Substitutions in a helical minibinder against an Actinomycetota endonuclease

The target was an endonuclease from Actinomycetota. Its site combined loop residues (Glu11, Cys15 to Pro18, Val21 to Val24 and Gly72 to Glu74) with helical ones, including Arg51, Gln55, Glu67, Arg70 and Arg71.

Target sequence: MAEILARDGAECIWCRRPIDVGLVEATTEHLVPRIKGGPSIIENEVAACRRCNGQRGHVTPAEWIDECERRGWEPNRTAVIAALRRLETAFAERGGMRRIRPYVASQLRRLTKHERKN

Starting binder, 71 residues: NIIIIMIIIEELKRRIQQLDDRMERNAARHRRGSKDGSMSPRELQALIAEQREIWREQRALIFEAARLLAQ

Here is the predicted structure of the unmutated complex.
């Protein structure tokens, strides 16, 4: 947890509530869900509050960001994009993870196109 | 006075929970209204605007409570 907070900041990546102050329960969440082939490596882990972790389930990062915006929140899109790019780097350096490479590429394409919707 | 500070923190926690409950109810309203067509696009956007203001208020209360706890 501490490593993720130092990397991404001390807020839920989705709802942006502070999670380092003992008022909101924090979790470590797989950005690409394990059931979708998401690896248990730090590059695939983000800090999310218990509520967001539970409510997101297994939806894609881009789909969950859309839901967060419908709820009026301001999800940390920059941190999500950075995490997906770190996964791409991990693919290149370590090999493997072939099942999730199209998943990550698709999510990056979708998230980097959101600029036309701002 | 620490007793007064603790009373303030507990009041902030109650307000934070009330805002959380309200956001959850509004999210359910948005899902139902969008799904069954009972809310117009204008009504859905107004609900999202209300959600954003509730969200901003809750975050402000959480930061205030955290500041008092750090004292």
């Amino acid at each position: 947890m501490a490593e993720i907070l130092a990397r991404d900041g001390a807020e839920c990546i989705w709802c942006r509530r502070p999670i380092d102050v003992g008022l909101v329960e924090a979790t470590t969440e797989h950005l690409v869900p394990r059931i979708k082939g998401g690896p248990s490596i730090i590059e695939n882990e983000v800090a999310a509050c218990r509520r967001c972790n539970g409510q997101r389930g297994h939806v894609t990062p881009a789909e969950w960001i859309d839901e967060c915006e419908r709820r009026g929140w301001e999800p940390n899109r920059t941190a999500v994009i950075a995490a997906l790019r770190r996964l791409e780097t991990a693919f290149a350096e370590r090999g493997g993870m072939r099942r999730i490479r199209p998943y990550v590429a698709s999510q990056l394409r979708r998230l980097t196109k959101h600029e036309r919707k701002n | 006075n620490i007793i007064i500070i603790m009373i303030i923190i507990e009041e902030l926690k109650r307000r934070i929970q009330q805002l959380d409950d309200r956001m959850e109810r509004n999210a359910a309203r948005h899902r139902r209204g969008s799904k069954d067509g009972s809310m117009s696009p204008r009504e859905l956007q107004a609900l999202i605007a209300e959600q954003r203001e509730i969200w901003r208020e809750q975050r402000a209360l959480i930061f205030e409570a955290a500041r008092l706890l750090a004292q």

The binder faced the site with two helices. All structures and changes in binding described here were computed, not measured. Each mutant was made from and compared with the baseline, the best design up to that point.

H30R replaced a histidine in binder helix 1 that grazed target Arg70. Predicted affinity was lower. The mutant had no reliable pose, so contacts could not explain the loss.

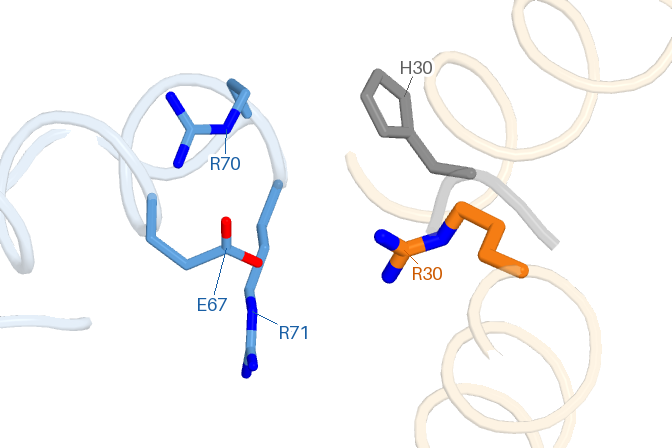
H30R near target Glu67, Arg70 and Arg71, with the old side chain gray, the new one orange and target residues blue. Each close-up shows one of several predicted models, with close polar atoms joined by dashes; a bond that most other predictions lack is treated as absent in the text.

In K13R+E24Q+F63Y, the original lysine lay against target Leu23, the glutamate hydrogen-bonded to Gln55 and the phenylalanine rested on Pro18. Predicted affinity was essentially unchanged. Binder Arg13 and Tyr63 kept the packing and the tyrosine added a hydrogen bond to target Glu11, but binder Gln24 made no lasting contact. Gain and loss may have cancelled.

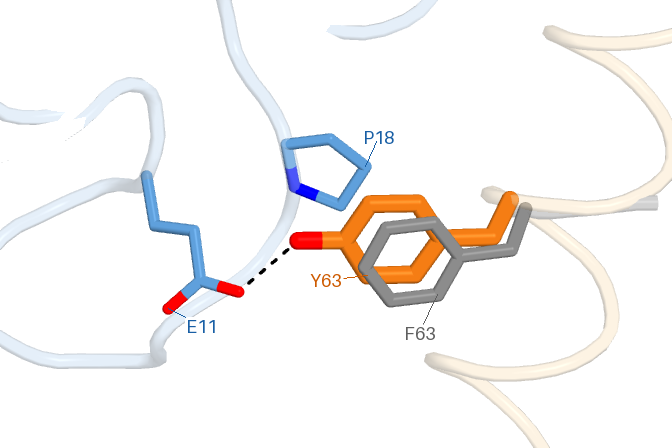
F63Y with target Glu11 and Pro18.

M23K+E24W+Q58L changed a methionine brushing target Arg51 and Trp73, the glutamate bonded to Gln55, and a glutamine just reaching Arg17. It was predicted to diminish binding sharply. No dependable pose emerged. Adding positive charge and removing negative charge beside target arginines may have been unfavorable, though no substitution was isolated.

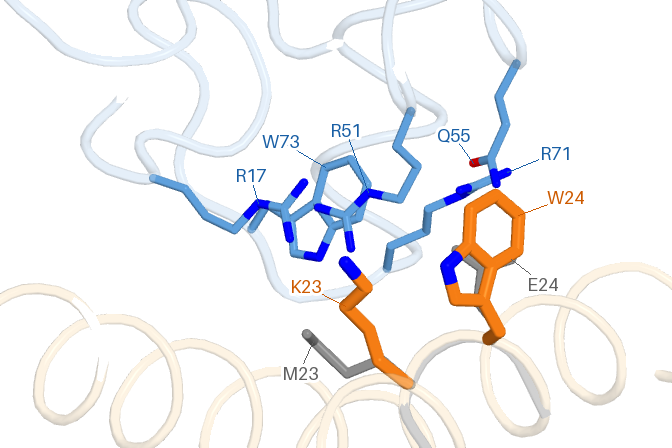
E24W and M23K laid onto the earlier pose, near target Arg51, Gln55, Arg71 and Trp73.

Q51E+R52E altered neighbors in binder helix 2: the glutamine packed against target Arg71, while the arginine lay on Gly72 and formed a salt bridge with Glu74. Predicted affinity was much lower. The complex could not be modelled with confidence, but turning the partner of target Glu74 into another acid plausibly replaced attraction with repulsion.

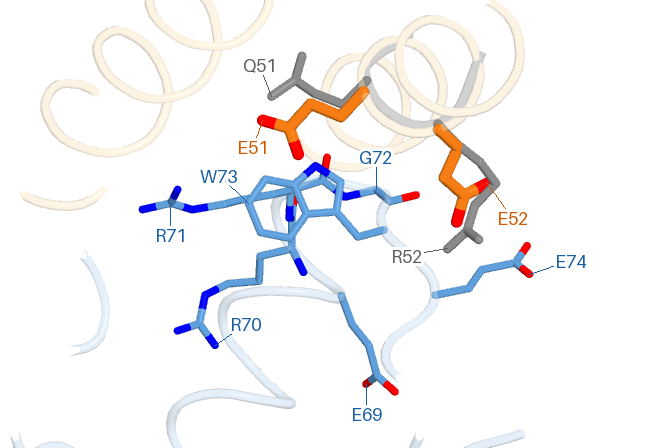
R52E and Q51E laid onto the earlier pose, near target Arg71, Gly72 and Glu74.

D20S+E24A+F63R replaced an aspartate salt-bridged to target Arg17 and Arg51, the glutamate at Gln55 and the ring on Pro18. The combination was predicted to be damaging. Its placement was uncertain. Losing acids while gaining an arginine may have suited this arginine-rich surface poorly.

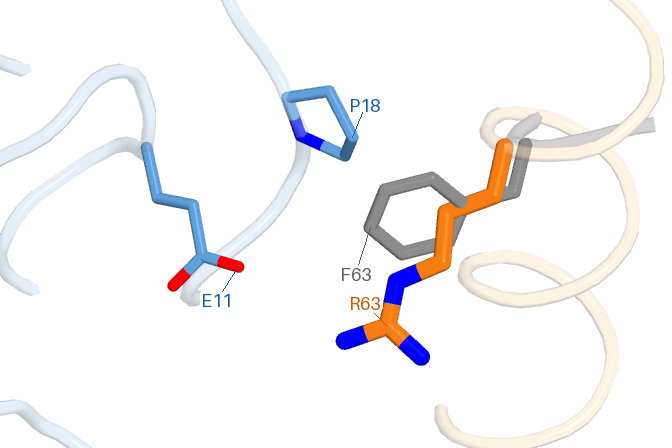
F63R, from the triple mutant, with target Glu11 and Pro18.

F63R alone removed the ring that rested on target Pro18. It was predicted to be tolerated. The arginine only skimmed the proline, so aromatic packing there seemed dispensable. The preceding loss therefore probably involved the substitutions at binder positions 20 and 24.

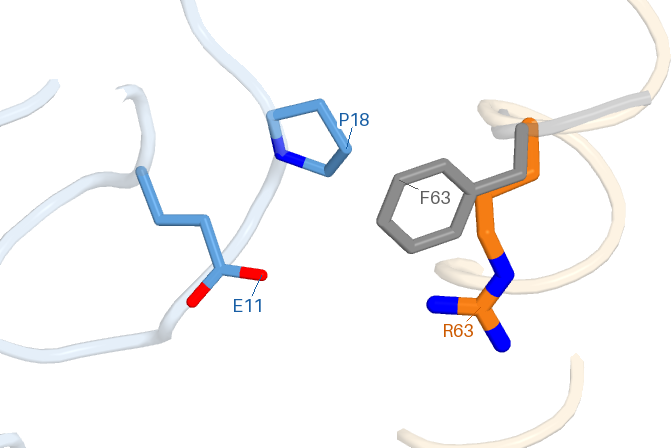
F63R as a single substitution, with target Glu11 and Pro18.

L69M exchanged a leucine near the end of binder helix 2 that sat against target Leu23. Predicted affinity stayed about level. Methionine preserved the contact, suggesting that either hydrophobic side chain would serve. Elsewhere, binder Glu24 gained a salt bridge to target Arg71 without evident benefit.

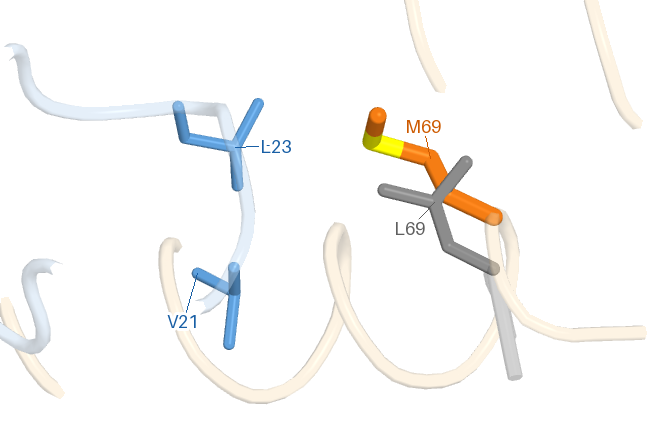
L69M with target Val21 and Leu23.

R31Y+R52P replaced one arginine close to the like charge of target Arg71 and another that engaged Gly72 and Glu74. The pair was predicted to diminish binding. No trustworthy pose was found. Proline cannot form the salt bridge and tends to disrupt helices, which may have outweighed any relief of repulsion.

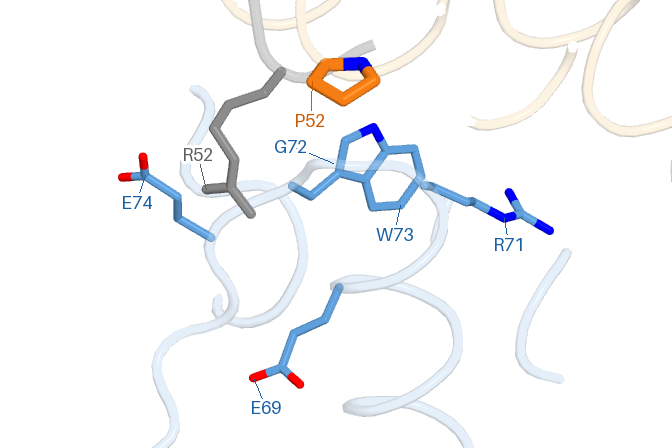
R52P near target Gly72, Trp73 and Glu74.

K13R+R31Q+Q58E changed the lysine on target Leu23, the arginine near Arg71 and the glutamine at the edge of Arg17. Predicted affinity hardly moved. Binder Arg13 kept its packing, Gln31 grazed target Arg70, and binder Glu58 packed and formed a salt bridge with target Arg17. Binder His30 and Ala65 also gained contacts, with target Arg70 and Leu23 respectively. The contacts did not explain the lack of benefit.

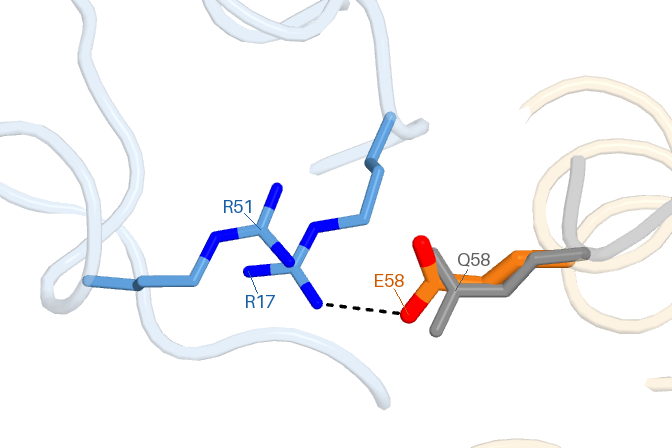
Q58E with target Arg17 and Arg51.

Q58E+A66D put acids in place of the glutamine near target Arg17 and an alanine touching Val21. It was predicted to boost binding and became the baseline. Binder Glu58 formed salt bridges with target Arg17 and Arg51, while binder Asp66 lay against target Gly22 and hydrogen-bonded to the Leu23 backbone. Binder Glu24 paired with target Arg71, and binder Ile62 and Leu69 reached target Val24 and Gly22 respectively. A carboxylate can accept a hydrogen bond from an exposed backbone amide, which may have seated this loop more closely. Neither substitution was tested alone, so neither could take the credit.

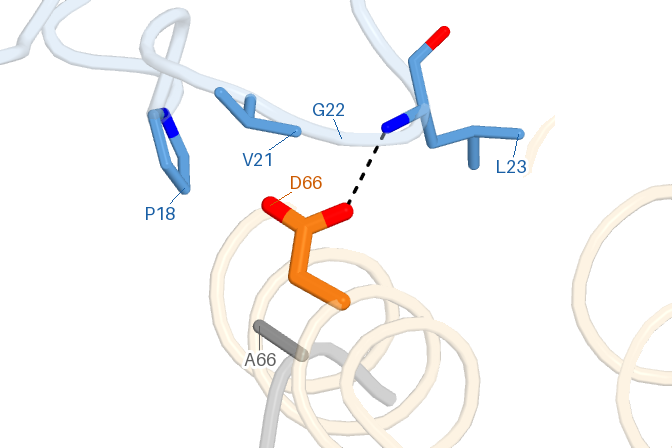
A66D beside target Val21, Gly22 and Leu23.

D20A removed the helix 1 aspartate that formed salt bridges with target Arg17 and Arg51. Predicted affinity was higher, and the substitution was carried forward. The alanine made only glancing contact with target Arg51. Binder Glu58 now served the same arginines, so the aspartate may have become redundant and crowded it with like charge. Alanine also favors helices. The earlier mutant carrying D20S had lacked that replacement acid.

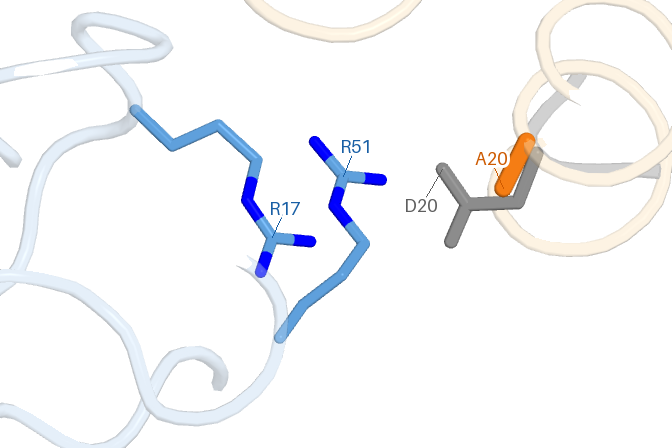
D20A with target Arg17 and Arg51.

M23D+W55T changed the methionine near target Arg51 and Trp73, along with a tryptophan that hydrogen-bonded to the Cys15 backbone and packed against Arg16, Trp73 and Glu74. It was predicted to be severely damaging. The binder could not be placed reliably. Threonine was probably too small to span the target loops as the indole had, although the aspartate could also have contributed.

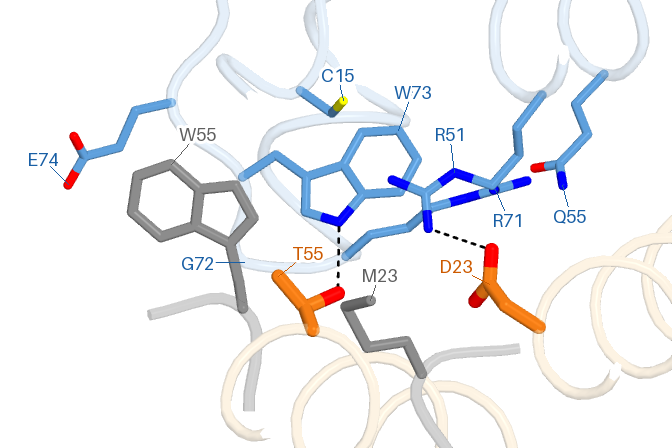
W55T and M23D near target Cys15, Arg51, Trp73 and Glu74.

R31A+W55N+D66I replaced the arginine near target Arg71, the same tryptophan, and the aspartate bonded to the Leu23 backbone. Predicted affinity was lower. Binder Ala31 made no stable contact, and Asn55 kept the target Cys15 bond and Trp73 packing but lost Arg16 and Glu74. Binder Ile66 rested on target Asp20, without the backbone bond. Binder Arg59 also lost its salt bridge to target Glu11 and its bond to the Arg16 backbone. The smaller residue at 55 and the nonpolar one at 66 may both have loosened helix 2.

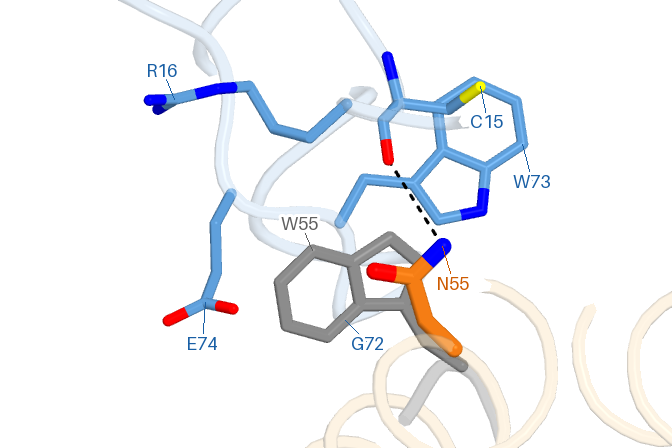
W55N with target Cys15, Arg16, Trp73 and Glu74.

A27V+H30R+Q51N altered an alanine and a glutamine that packed against target Arg71, and the histidine now resting on Arg70. It was predicted to boost binding greatly and became the baseline. Binder Val27 kept the packing on target Arg71, and binder Asn51 hydrogen-bonded to that residue's backbone. Binder Arg30 formed a salt bridge with target Glu67, packed against Arg70 and bonded to its backbone, despite the like charge. Together they seemed to grip the end of this target helix. H30R alone had been predicted to weaken the starting design, so any benefit from it probably depended on its companions or the earlier substitutions.

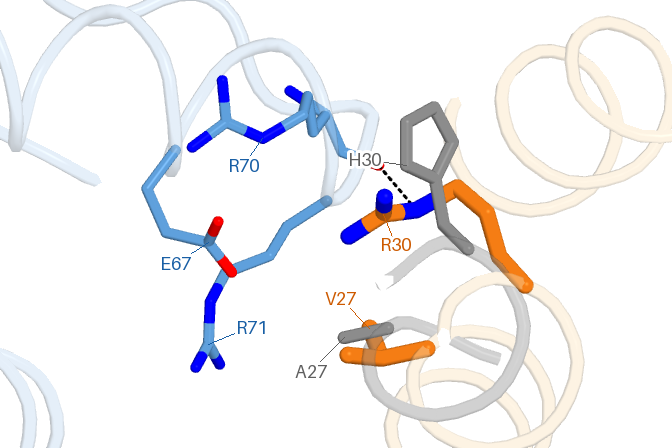
H30R and A27V with target Glu67, Arg70 and Arg71.

M23D+L61A changed the methionine skimming target Arg51 and Trp73 and a leucine with no persistent target contact. The mutant was predicted to diminish binding. Binder Asp23 only brushed target Arg51, Arg71 and Trp73, and binder Ala61 stayed clear of the target. Binder Glu24 lost its salt bridge to target Arg71, while binder Arg30 lost its backbone bond and sat near that arginine, suggesting a disturbed network.

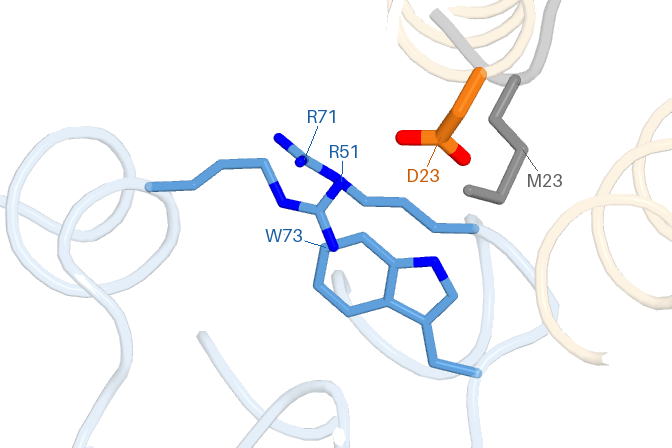
M23D, from the double mutant, with target Arg51, Arg71 and Trp73.

M23D alone replaced the same lightly contacting methionine. Predicted affinity was again lower. The aspartate hydrogen-bonded to target Trp73, and binder Arg52 gained a salt bridge to target Glu74. However, binder Glu24 and Asn51 lost their bonds to target Arg71, and binder Leu69 left target Leu23. L61A was thus not needed for a loss. Since lysine at binder position 23 had also appeared in a mutant with lower predicted affinity, this spot may prefer an uncharged side chain.

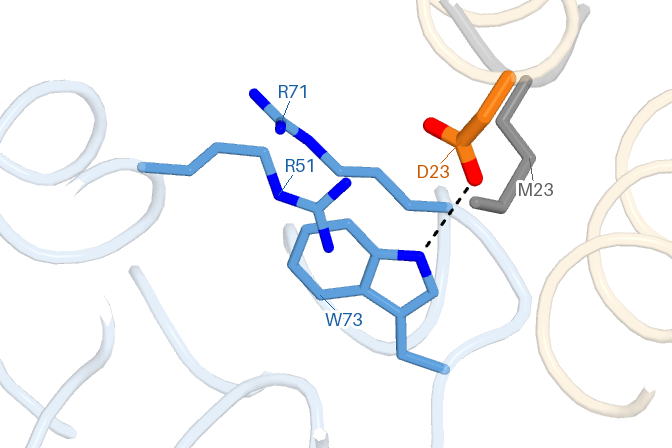
M23D as a single substitution, with target Arg51, Arg71 and Trp73.

The best design overall was D20A+A27V+H30R+Q51N+Q58E+A66D. Its predicted affinity was much higher than that of the start, and its interface was modelled with confidence.

Final binder: NIIIIMIIIEELKRRIQQLADRMERNVARRRRGSKDGSMSPRELQALIAENREIWREERALIFEADRLLAQ

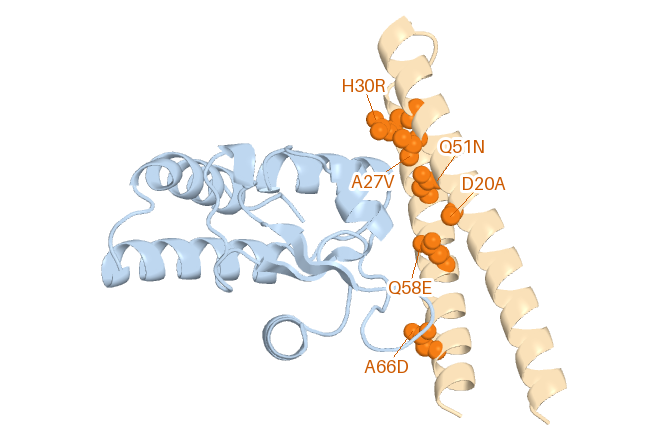
The final complex, with the target pale blue, the binder pale orange and side chains that differ from the start as orange spheres.

The predictions favored a binder that paired with the target's charges and bonded to its exposed backbone. On binder helix 2, that meant a large aromatic, Trp55, spanning the target loops, flanked by Arg52 at the backbone of target Gly72 and Trp73 and by binder Arg59 at target Glu11. Binder Glu58 supplied the acid for target Arg17 and Arg51, with a small alanine then preferred at binder position 20. Binder Asp66 met the target Leu23 backbone, and hydrophobic side chains at binder positions 62 and 69 covered that loop. Around target Glu67, Arg70 and Arg71, the favored binder set was Val27 for packing, Arg30 and Asn51 for backbone bonds, and acidic Glu24, best taken together. Binder positions 13, 63 and 69 accepted similar side chains, and 63 even accepted arginine.

The predictions argued against aspartate at binder position 23. On evidence from combined substitutions only, they also disfavored lysine there, shrinking Trp55, placing an acid or proline at 52, and stripping helix 1 of acids without supplying another partner for the target's arginines.